Scientist: The target is the ATP-dependent dethiobiotin synthetase BioD from Planctomycetota.

Target sequence: MEKGVFVTGSNTGVGKTVIAAAIAASIKAHGLSVGVMKPVASGAKESCGKLISEDAVYLKKIIDSTDDDAIVNPILLKPPIAPTIAASQSGVSINIDKIWRAYEALSNKHDFVVVEGVGGLMVPIDDTHFVADLAHKMDLALIIVSGDYLGTINHTLLTVEYARNRNLRIKGIVINMLKNSDDFVREIEKYSSVPILGTIPFKENVSVEDCVYGDIVEDFRREINVSTIMRKET

Starting minibinder sequence: SRSESERLSEEILVLELELDQLLQQYLAKAKSSKKSGGGKDDDDELEELEEEYAALKDELDELIRKNGKFNGDDDDDDRRRRRRRS

Predicted structure:
């Protein structure tokens, strides 16, 4: 069985957080202890005098996580911009070792850990590391979230090629927020040679900002066999 | 269940991360206070952040000492004693 998965996206705004939450909830419903992690978040909001990541809150609430906020989201940056720029403006550096130690703490407590990346795989974390380096160090297979938008084929194929060049394992692709024809899904599968794990319809009743889940877990479980995500492949 | 050493190591990590966030808050506040010329409320907030940082730092230092005692810092002493006896 896999120890966890790393959820990344073909682009910003493809719903990585919603899909990561759905994966975590679906695995918990399968009877496993599940941890969630958002290693790096920018654009933190202030609530009750504290900075919070809306993504981290969304992930924790759906599984009733009791893990410490600092462990779930070790790097929290207020400016809503690229992590390295946000860290520089805040006068801090992003510490990869503390991210690893936080992941290790979650992995030691839980049967399965769902880790949500920031942006895509080529987003810089520090002077020498990208998001892809986090997935590599954690030794987690990727789930690539793509959406129904102009340019999605190109962005998804580039993400796949980069992951392969970095020797990252790819569990599969989830197509989120499907509104229109699914012709592009067949093109992605054909040219990437990566399995499409499923397609999730667009729903208006889902909001990370408002912590509204709607039917996302039900939709996810109907479309995607979570046992495929948990299974180690040769 | 988890060992005491693992629980202490996690508590240490949590405090380290909380201190990082307090430092970030302090630096942001000090920067904006210097830019605006400061004031009584700004100085009070900076002092409050410094006090909280010091309290958490003391707690962290105690946990590190407790964890070193639990894991044993005897390795260097044991090596020196073994070399003297061998």
């Amino acid at each position: 069985m896999e120890k966890g998965v790393f959820v990344t996206g073909s682009n910003t705004g493809v719903g990585k957080t919603v899909i990561a939450a759905a994966i975590a909830a679906s695995i918990k419903a399968h009877g496993l202890s599940v941890g969630v992690m958002k290693p790096v978040a920018s654009g933190a909001k202030e609530s009750c005098g504290k900075l919070i990541s809306e993504d981290a809150v969304y992930l924790k609430k759906i599984i009733d996580s009791t893990d410490d906020d600092a462990i779930v989201n070790p790097i929290l940056l207020k400016p809503p911009i690229a992590p390295t720029i946000a860290a520089s403006q805040s006068g801090v550096s992003i510490n990869i070792d503390k991210i690893w130690r936080a992941y290790e703490a979650l992995s030691n407590k839980h049967d399965f850990v769902v880790v949500e990346g920031v942006g895509g795989l080529m987003v810089p974390i520090d002077d020498t590391h990208f998001v892809a380096d986090l997935a590599h160090k954690m030794d987690l297979a990727l789930i690539i979230v793509s959406g129904d938008y102009l340019g999605t084929i190109n962005h998804t194929l580039l993400t796949v090629e980069y992951a392969r060049n970095r020797n990252l394992r790819i569990k599969g692709i989830v197509i989120n927020m499907l509104k229109n024809s699914d012709d592009f899904v067949r093109e992605i599968e054909k040219y990437s040679s990566v399995p499409i794990l499923g397609t999730i319809p667009f729903k208006e009743n889902v909001s990370v900002e408002d912590c509204v889940y709607g039917d996302i877990v039900e939709d996810f479980r109907r479309e995607i066999n979570v046992s495929t995500i948990m299974r180690k492949e040769t | 269940s988890r060992s005491e050493s693992e629980r202490l190591s996690e508590e240490i990590l949590v405090l380290e991360l909380e201190l990082d966030q307090l430092l970030q808050q302090y630096l942001a506040k000090a920067k904006s206070s210097k830019k605006s010329g400061g004031g009584k409320d700004d100085d009070d907030e900076l002092e409050e952040l410094e006090e909280e940082y010091a309290a958490l730092k003391d707690e962290l230092d105690e946990l590190i000492r407790k964890n070193g005692k639990f894991n044993g810092d005897d390795d260097d002493d044991d090596r020196r004693r073994r070399r003297r006896r061998s």

Colleague: Every structure and binding outcome here comes from prediction rather than measurement.

Scientist: What does E16A/L17V do in the binder's first helix?

Colleague: Predicted binding is weaker. In the starting design, E16 forms a salt bridge with target R101, and L17 nestles against target A70, P74 and K98. Alanine removes the charge and valine shortens the hydrophobic reach. Either could matter, but the variant cannot be placed reliably.

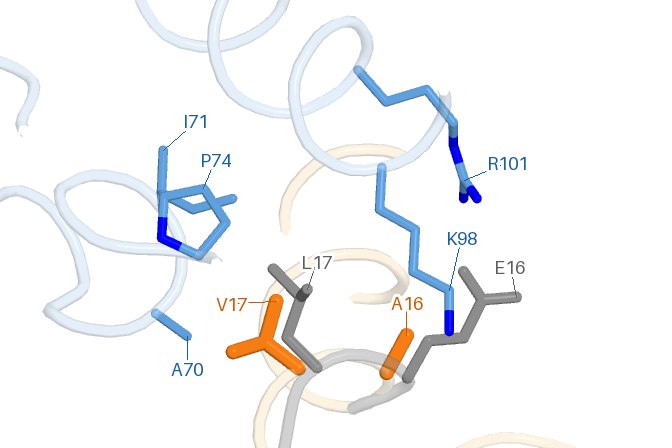
L17V/E16A is overlaid on the earlier pose, with old side chains gray, new ones orange, and target A70, P74, K98 and R101 blue. The close-ups each come from a single predicted structure, whose polar contacts are dashed; only those that persist from model to model count as bonds in the text.

Scientist: And E10D/E16W/L17W/Q24Y?

Colleague: It is inferior to the start by the score. Originally, binder E10 pairs with target K109, while Q24 hydrogen-bonds to the target's L76 backbone and rests against its S90 and V92. No dependable pose emerges, so I can only suspect that a shorter acid and three bulky aromatics fit poorly.

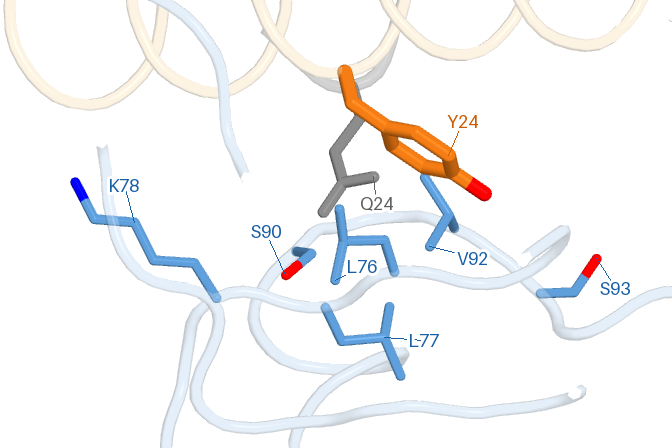
Q24Y is superimposed on the earlier pose beside target L76, S90 and V92.

Scientist: How does E16R/L17Q fare?

Colleague: Predicted affinity is lower. Arginine would face the like-charged target R101, and glutamine would put a polar amide where leucine meets target A70 and P74. That is inference, since the binder's placement is uncertain.

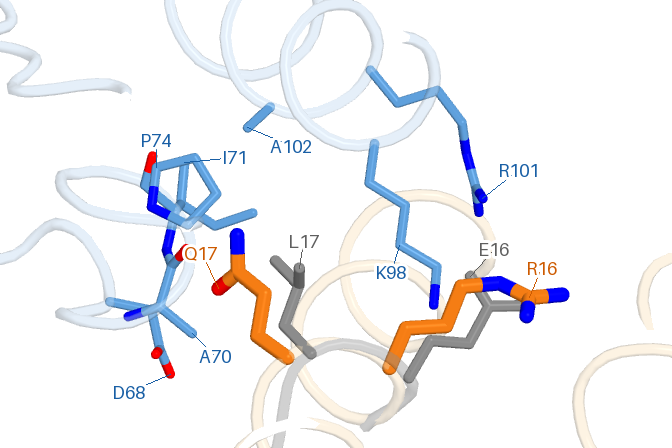
L17Q/E16R is laid onto the earlier pose near target A70, P74 and R101.

Scientist: What about R2Q/L13Y/L17Y/E18K?

Colleague: It is predicted to impair binding, so the start remains the running best. The mutations could relieve repulsion between binder loop residue R2 and target K109, and between binder E18 and target D68. However, L13 sits against target I71, R101 and A102, and tyrosines there and at 17 may be too large. There is no trustworthy pose to check.

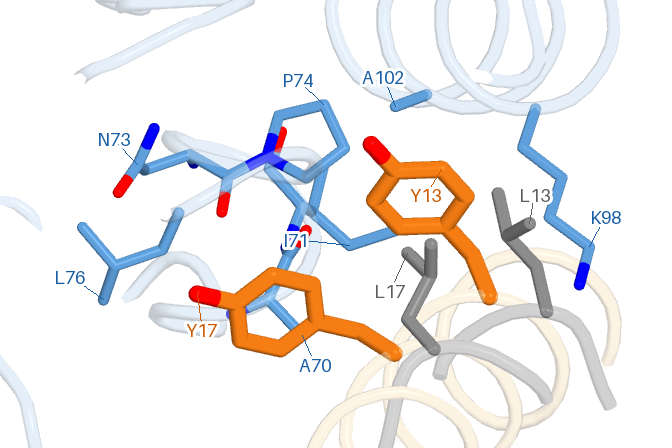
L13Y/L17Y is overlaid on the earlier pose among target A70, I71, P74 and A102.

Scientist: What happens with E6Q/L27K?

Colleague: Predicted binding is much stronger, and this becomes the running best. Both sites lie in the first helix. L27 only grazes target G91, whereas K27 lies against it and hydrogen-bonds to its backbone, a role suited to a long chain ending in a donor. Binder Q21 also gains a hydrogen bond to the target's L76 backbone. Position 6 goes from no lasting contact to brushing target N108. The new bonds plausibly help, though neither mutation is tested alone.

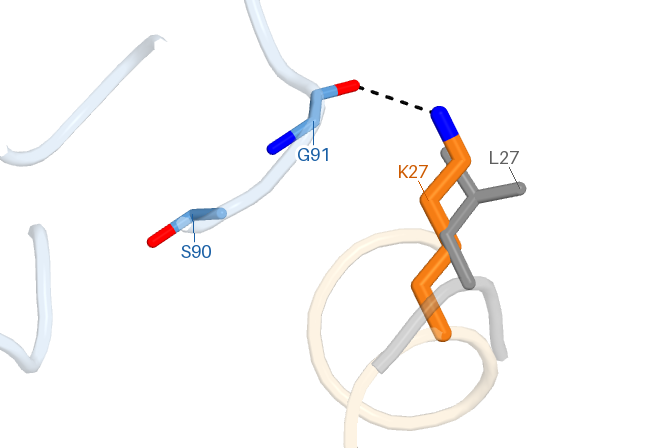
L27K appears beside target S90 and G91.

Scientist: From that design, what does R2G/D20E/K27R/R85Y give?

Colleague: Lower predicted affinity. Binder D20 has a salt bridge to target K98 that the longer E20 fails to keep, and binder Q21 loses its backbone hydrogen bond. R27 preserves the contacts with target G91, while binder loop residues G2 and Y85 make no lasting contact. The lost interactions are the likely cost, suggesting that an acid's length matters along with its charge.

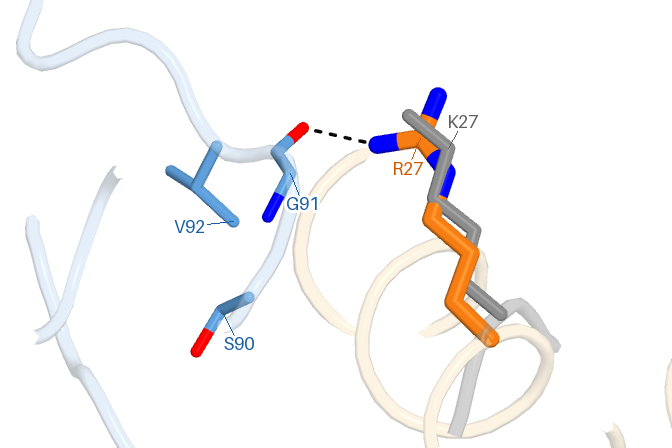
K27R is shown with target S90, G91 and V92.

Scientist: And R2M/Q21H/Q24I/Q25I?

Colleague: This is superior by the score and is carried forward. H21 trades glutamine's bond to the target's L76 backbone for one to its P74 backbone, and settles against target L51, A70 and L76. I24 gives up hydrogen bonds to target L76 and S90 but lies against target L51, K78 and V92. Where Q25 only skims target G49 and K50, I25 presses on target E46, K50 and L51.

M2 removes a positive charge near target K109, and binder K27 keeps its hydrogen bond but loses its packing. Covering the nonpolar surface around target L51 may explain the gain, although the mutations come as a set.

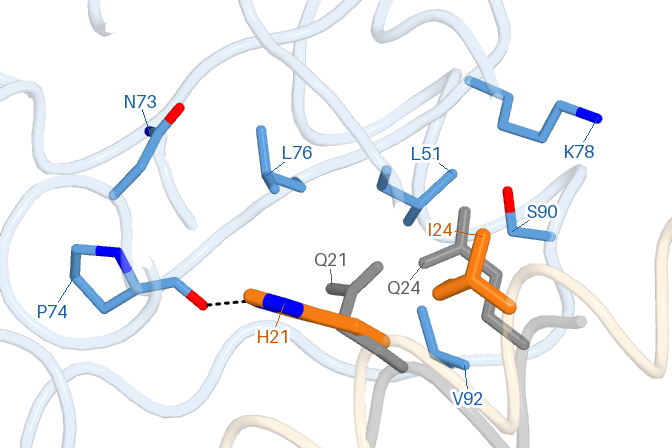
Q24I/Q21H is shown among target L51, P74, L76, K78 and V92.

Scientist: How does M2V/E10D/L13A/L17A compare with that running best?

Colleague: Predicted binding is far weaker. M2 has no stable contact to lose, but binder E10 reaches target A105 and K109, and the leucines cover the patch around target I71 and P74. With no reliable pose, my inference is that alanines leave that patch uncovered, and aspartate may fall short of the lysine.

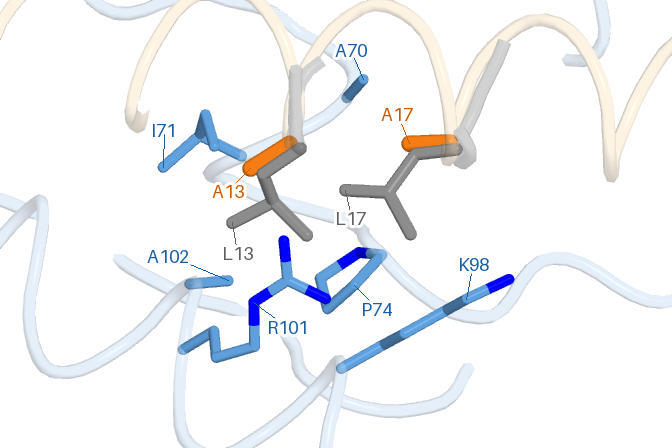
L17A/L13A is laid onto the earlier pose by target A70, I71, P74 and A102.

Scientist: What of V14L/E16Y/L17V/K31S?

Colleague: It is far inferior by the score. In the running best, V14 fits against target D68 and I71, while K31 hardly reaches target Q89. The variant enlarges position 14, shrinks 17 and removes the acid facing target R101. Disturbed packing and a lost salt bridge are plausible causes, but its pose is unresolved.

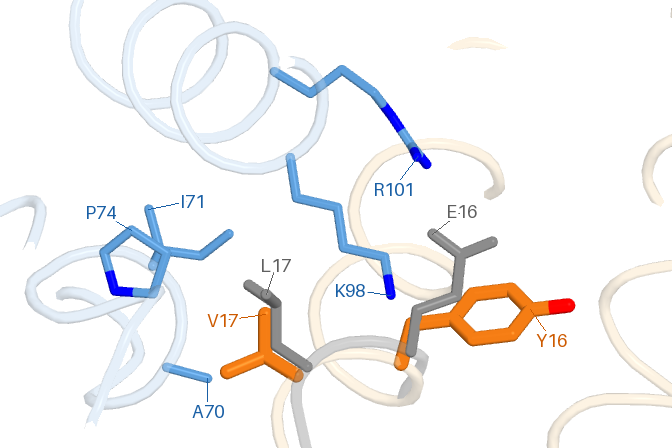
L17V/E16Y is superimposed on the earlier pose near target A70, P74 and R101.

Scientist: And the trial with L13I/L17I/L23M/K27R?

Colleague: Predicted affinity is about the same, so the running best stays. I13 keeps target K98 and R101 but loses I71 and A102; I17 keeps target A70 and P74 but loses K98. Binder H21 lets go of target A70, M23 loses a faint touch on target V92, and R27 still bonds to the target's G91 backbone. Hydrophobic side chains of leucine's size seem tolerated despite the reduced contact.

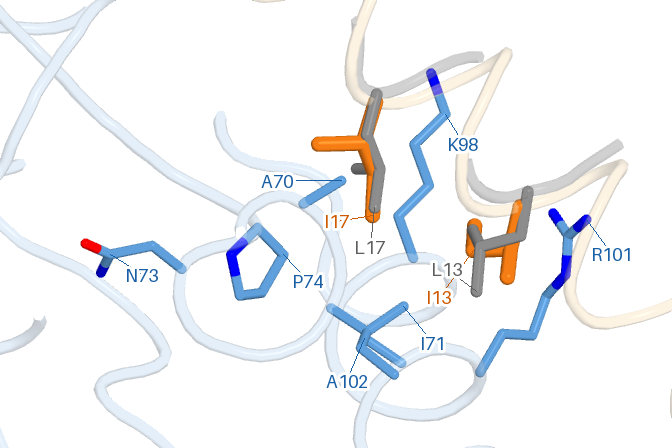
L13I/L17I appears with target A70, I71, P74, K98 and R101.

Scientist: What does S9D/E18Q do?

Colleague: Predicted binding is essentially unchanged, and neither mutation is kept. Binder position 9 just grazes target R101 either way. Q18 removes the like charge near target D68 and only brushes that residue and target A70, so the repulsion may cost little.

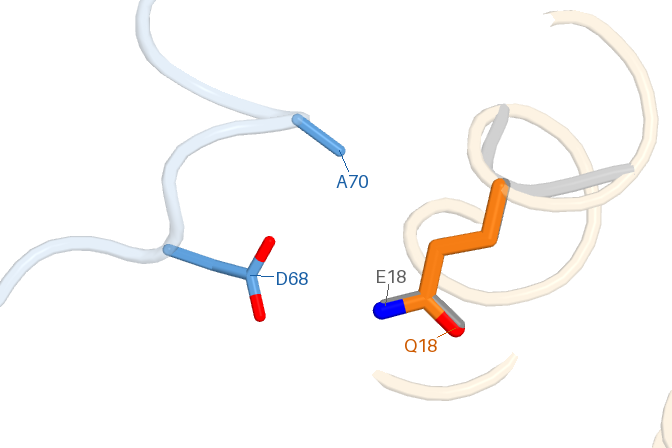
E18Q is shown beside target D68 and A70.

Scientist: How about E10Q/L13M/E16G/L23I?

Colleague: It is predicted to impair binding greatly. The acids that pair with target K109 and R101 are both removed, and glycine tends to destabilize helices. Methionine also reshapes a well-packed site, whereas L23 scarcely meets target V92. Without a credible pose, I cannot separate these effects.

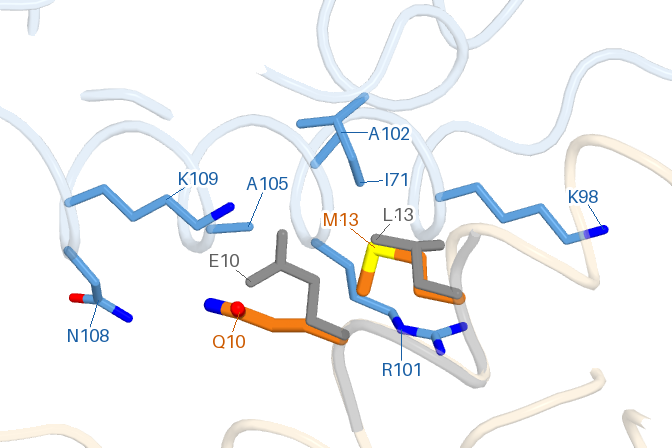
L13M/E10Q is overlaid on the earlier pose near target I71, R101, A105 and K109.

Scientist: And A30V/D73A?

Colleague: It is about level by the score and is not adopted. Binder positions 30, in the first helix, and 73, in the third, have no lasting target contact before or after, which fits that result.

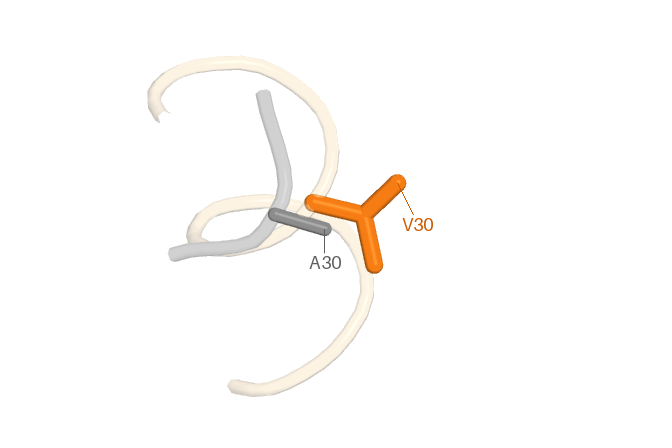
A30V is shown with no target residue near enough to draw.

Scientist: What comes of E16A/E18D/H21F/I25Q?

Colleague: Predicted affinity is much lower. The binder also adopts a different pose. A16 has no partner to replace target R101, and D18 leaves target D68 to hydrogen-bond with target N225 and S227. F21 and Q25 abandon the target's L51 patch, the former resting on target E223, I224 and N225, the latter bonding to the target's R222 backbone. Losing the acid, histidine's hydrogen bond and isoleucine's packing together may undermine the original site, and the new contacts apparently do not compensate.

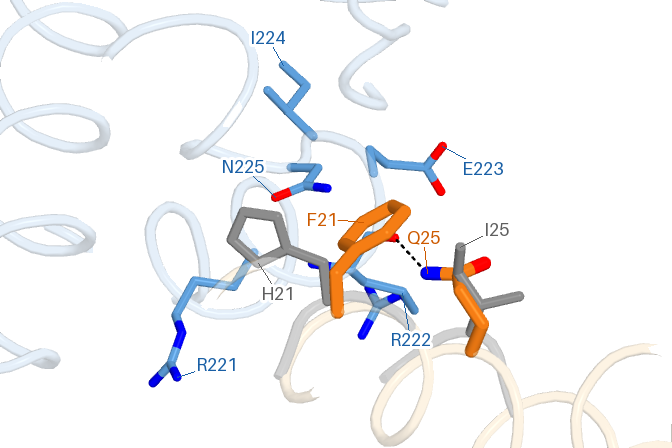
H21F/I25Q is shown near target R222, E223, I224 and N225, with the old binder laid onto the new pose.

Scientist: What about Q6D/E10V/I12F/E16D?

Colleague: Predicted binding is weaker. V10 still meets target A105 but cannot form the salt bridge to target K109. D16 pairs with target K98 instead of R101, and binder L13 loses its contact with that lysine. Binder E18 is no longer close to target D68, position 6 stays unengaged, and position 12 still only skims target R101. The altered salt bridges seem the likeliest cause.

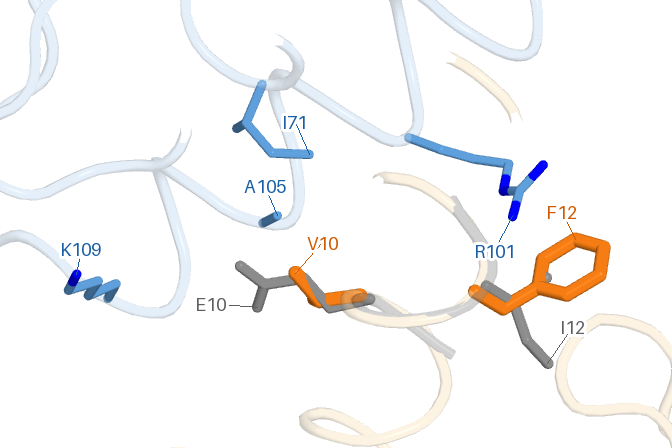
E10V/I12F appears with target I71, R101, A105 and K109.

Scientist: And E4R/D76E?

Colleague: Predicted affinity is much the same, and the running best stands. Binder positions 4 and 76, in the first and third helices, hold no stable contact in either form, which probably explains why even a charge reversal matters little.

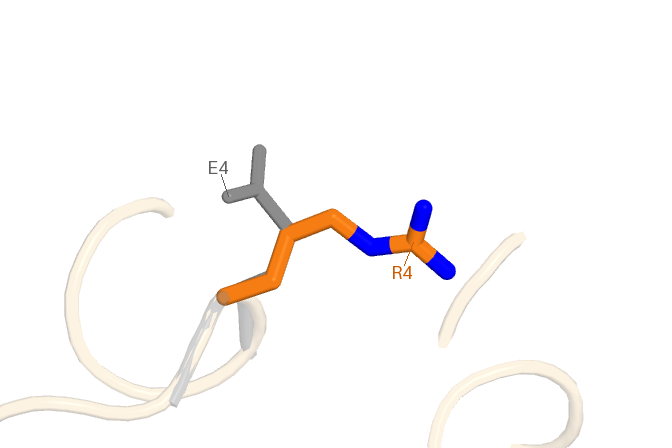
E4R is shown without any target residue in drawing range.

Scientist: Which design is best overall?

Colleague: The one carrying R2M/E6Q/Q21H/Q24I/Q25I/L27K. It is far superior to the start by the score, and its interface is confidently predicted.

Final sequence: SMSESQRLSEEILVLELELDHLLIIYKAKAKSSKKSGGGKDDDDELEELEEEYAALKDELDELIRKNGKFNGDDDDDDRRRRRRRS

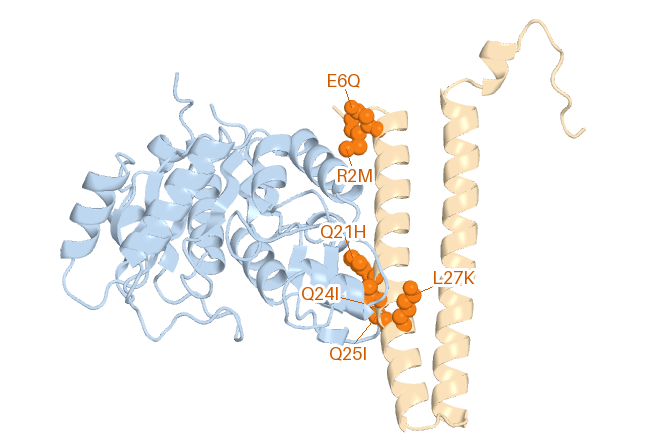
The whole final complex shows the target in pale blue and the binder in pale orange, with side chains that differ from the start as orange spheres.

Scientist: So what does this target want from a binder?

Colleague: The predictions favor one helix combining acids with fitted hydrophobic side chains. Binder E10, E16 and D20 pair with target K109, R101 and K98, respectively. Binder L13, V14 and L17 cover the surface around target A70, I71 and P74, with isoleucine tolerated at 13 and 17. Farther along, the predictions favor a ring that can hydrogen-bond, as binder H21 does, nonpolar I24 and I25 around target L51, and lysine or arginine at 27 to reach the target's G91 backbone.

They disfavor combinations that remove or resize those three acids, or put small, aromatic or polar residues at 17, or alanine, tyrosine or methionine at 13. Because the mutations come in groups, each single-position preference remains an inference. Changes confined to positions away from the interface leave predicted binding about where it is.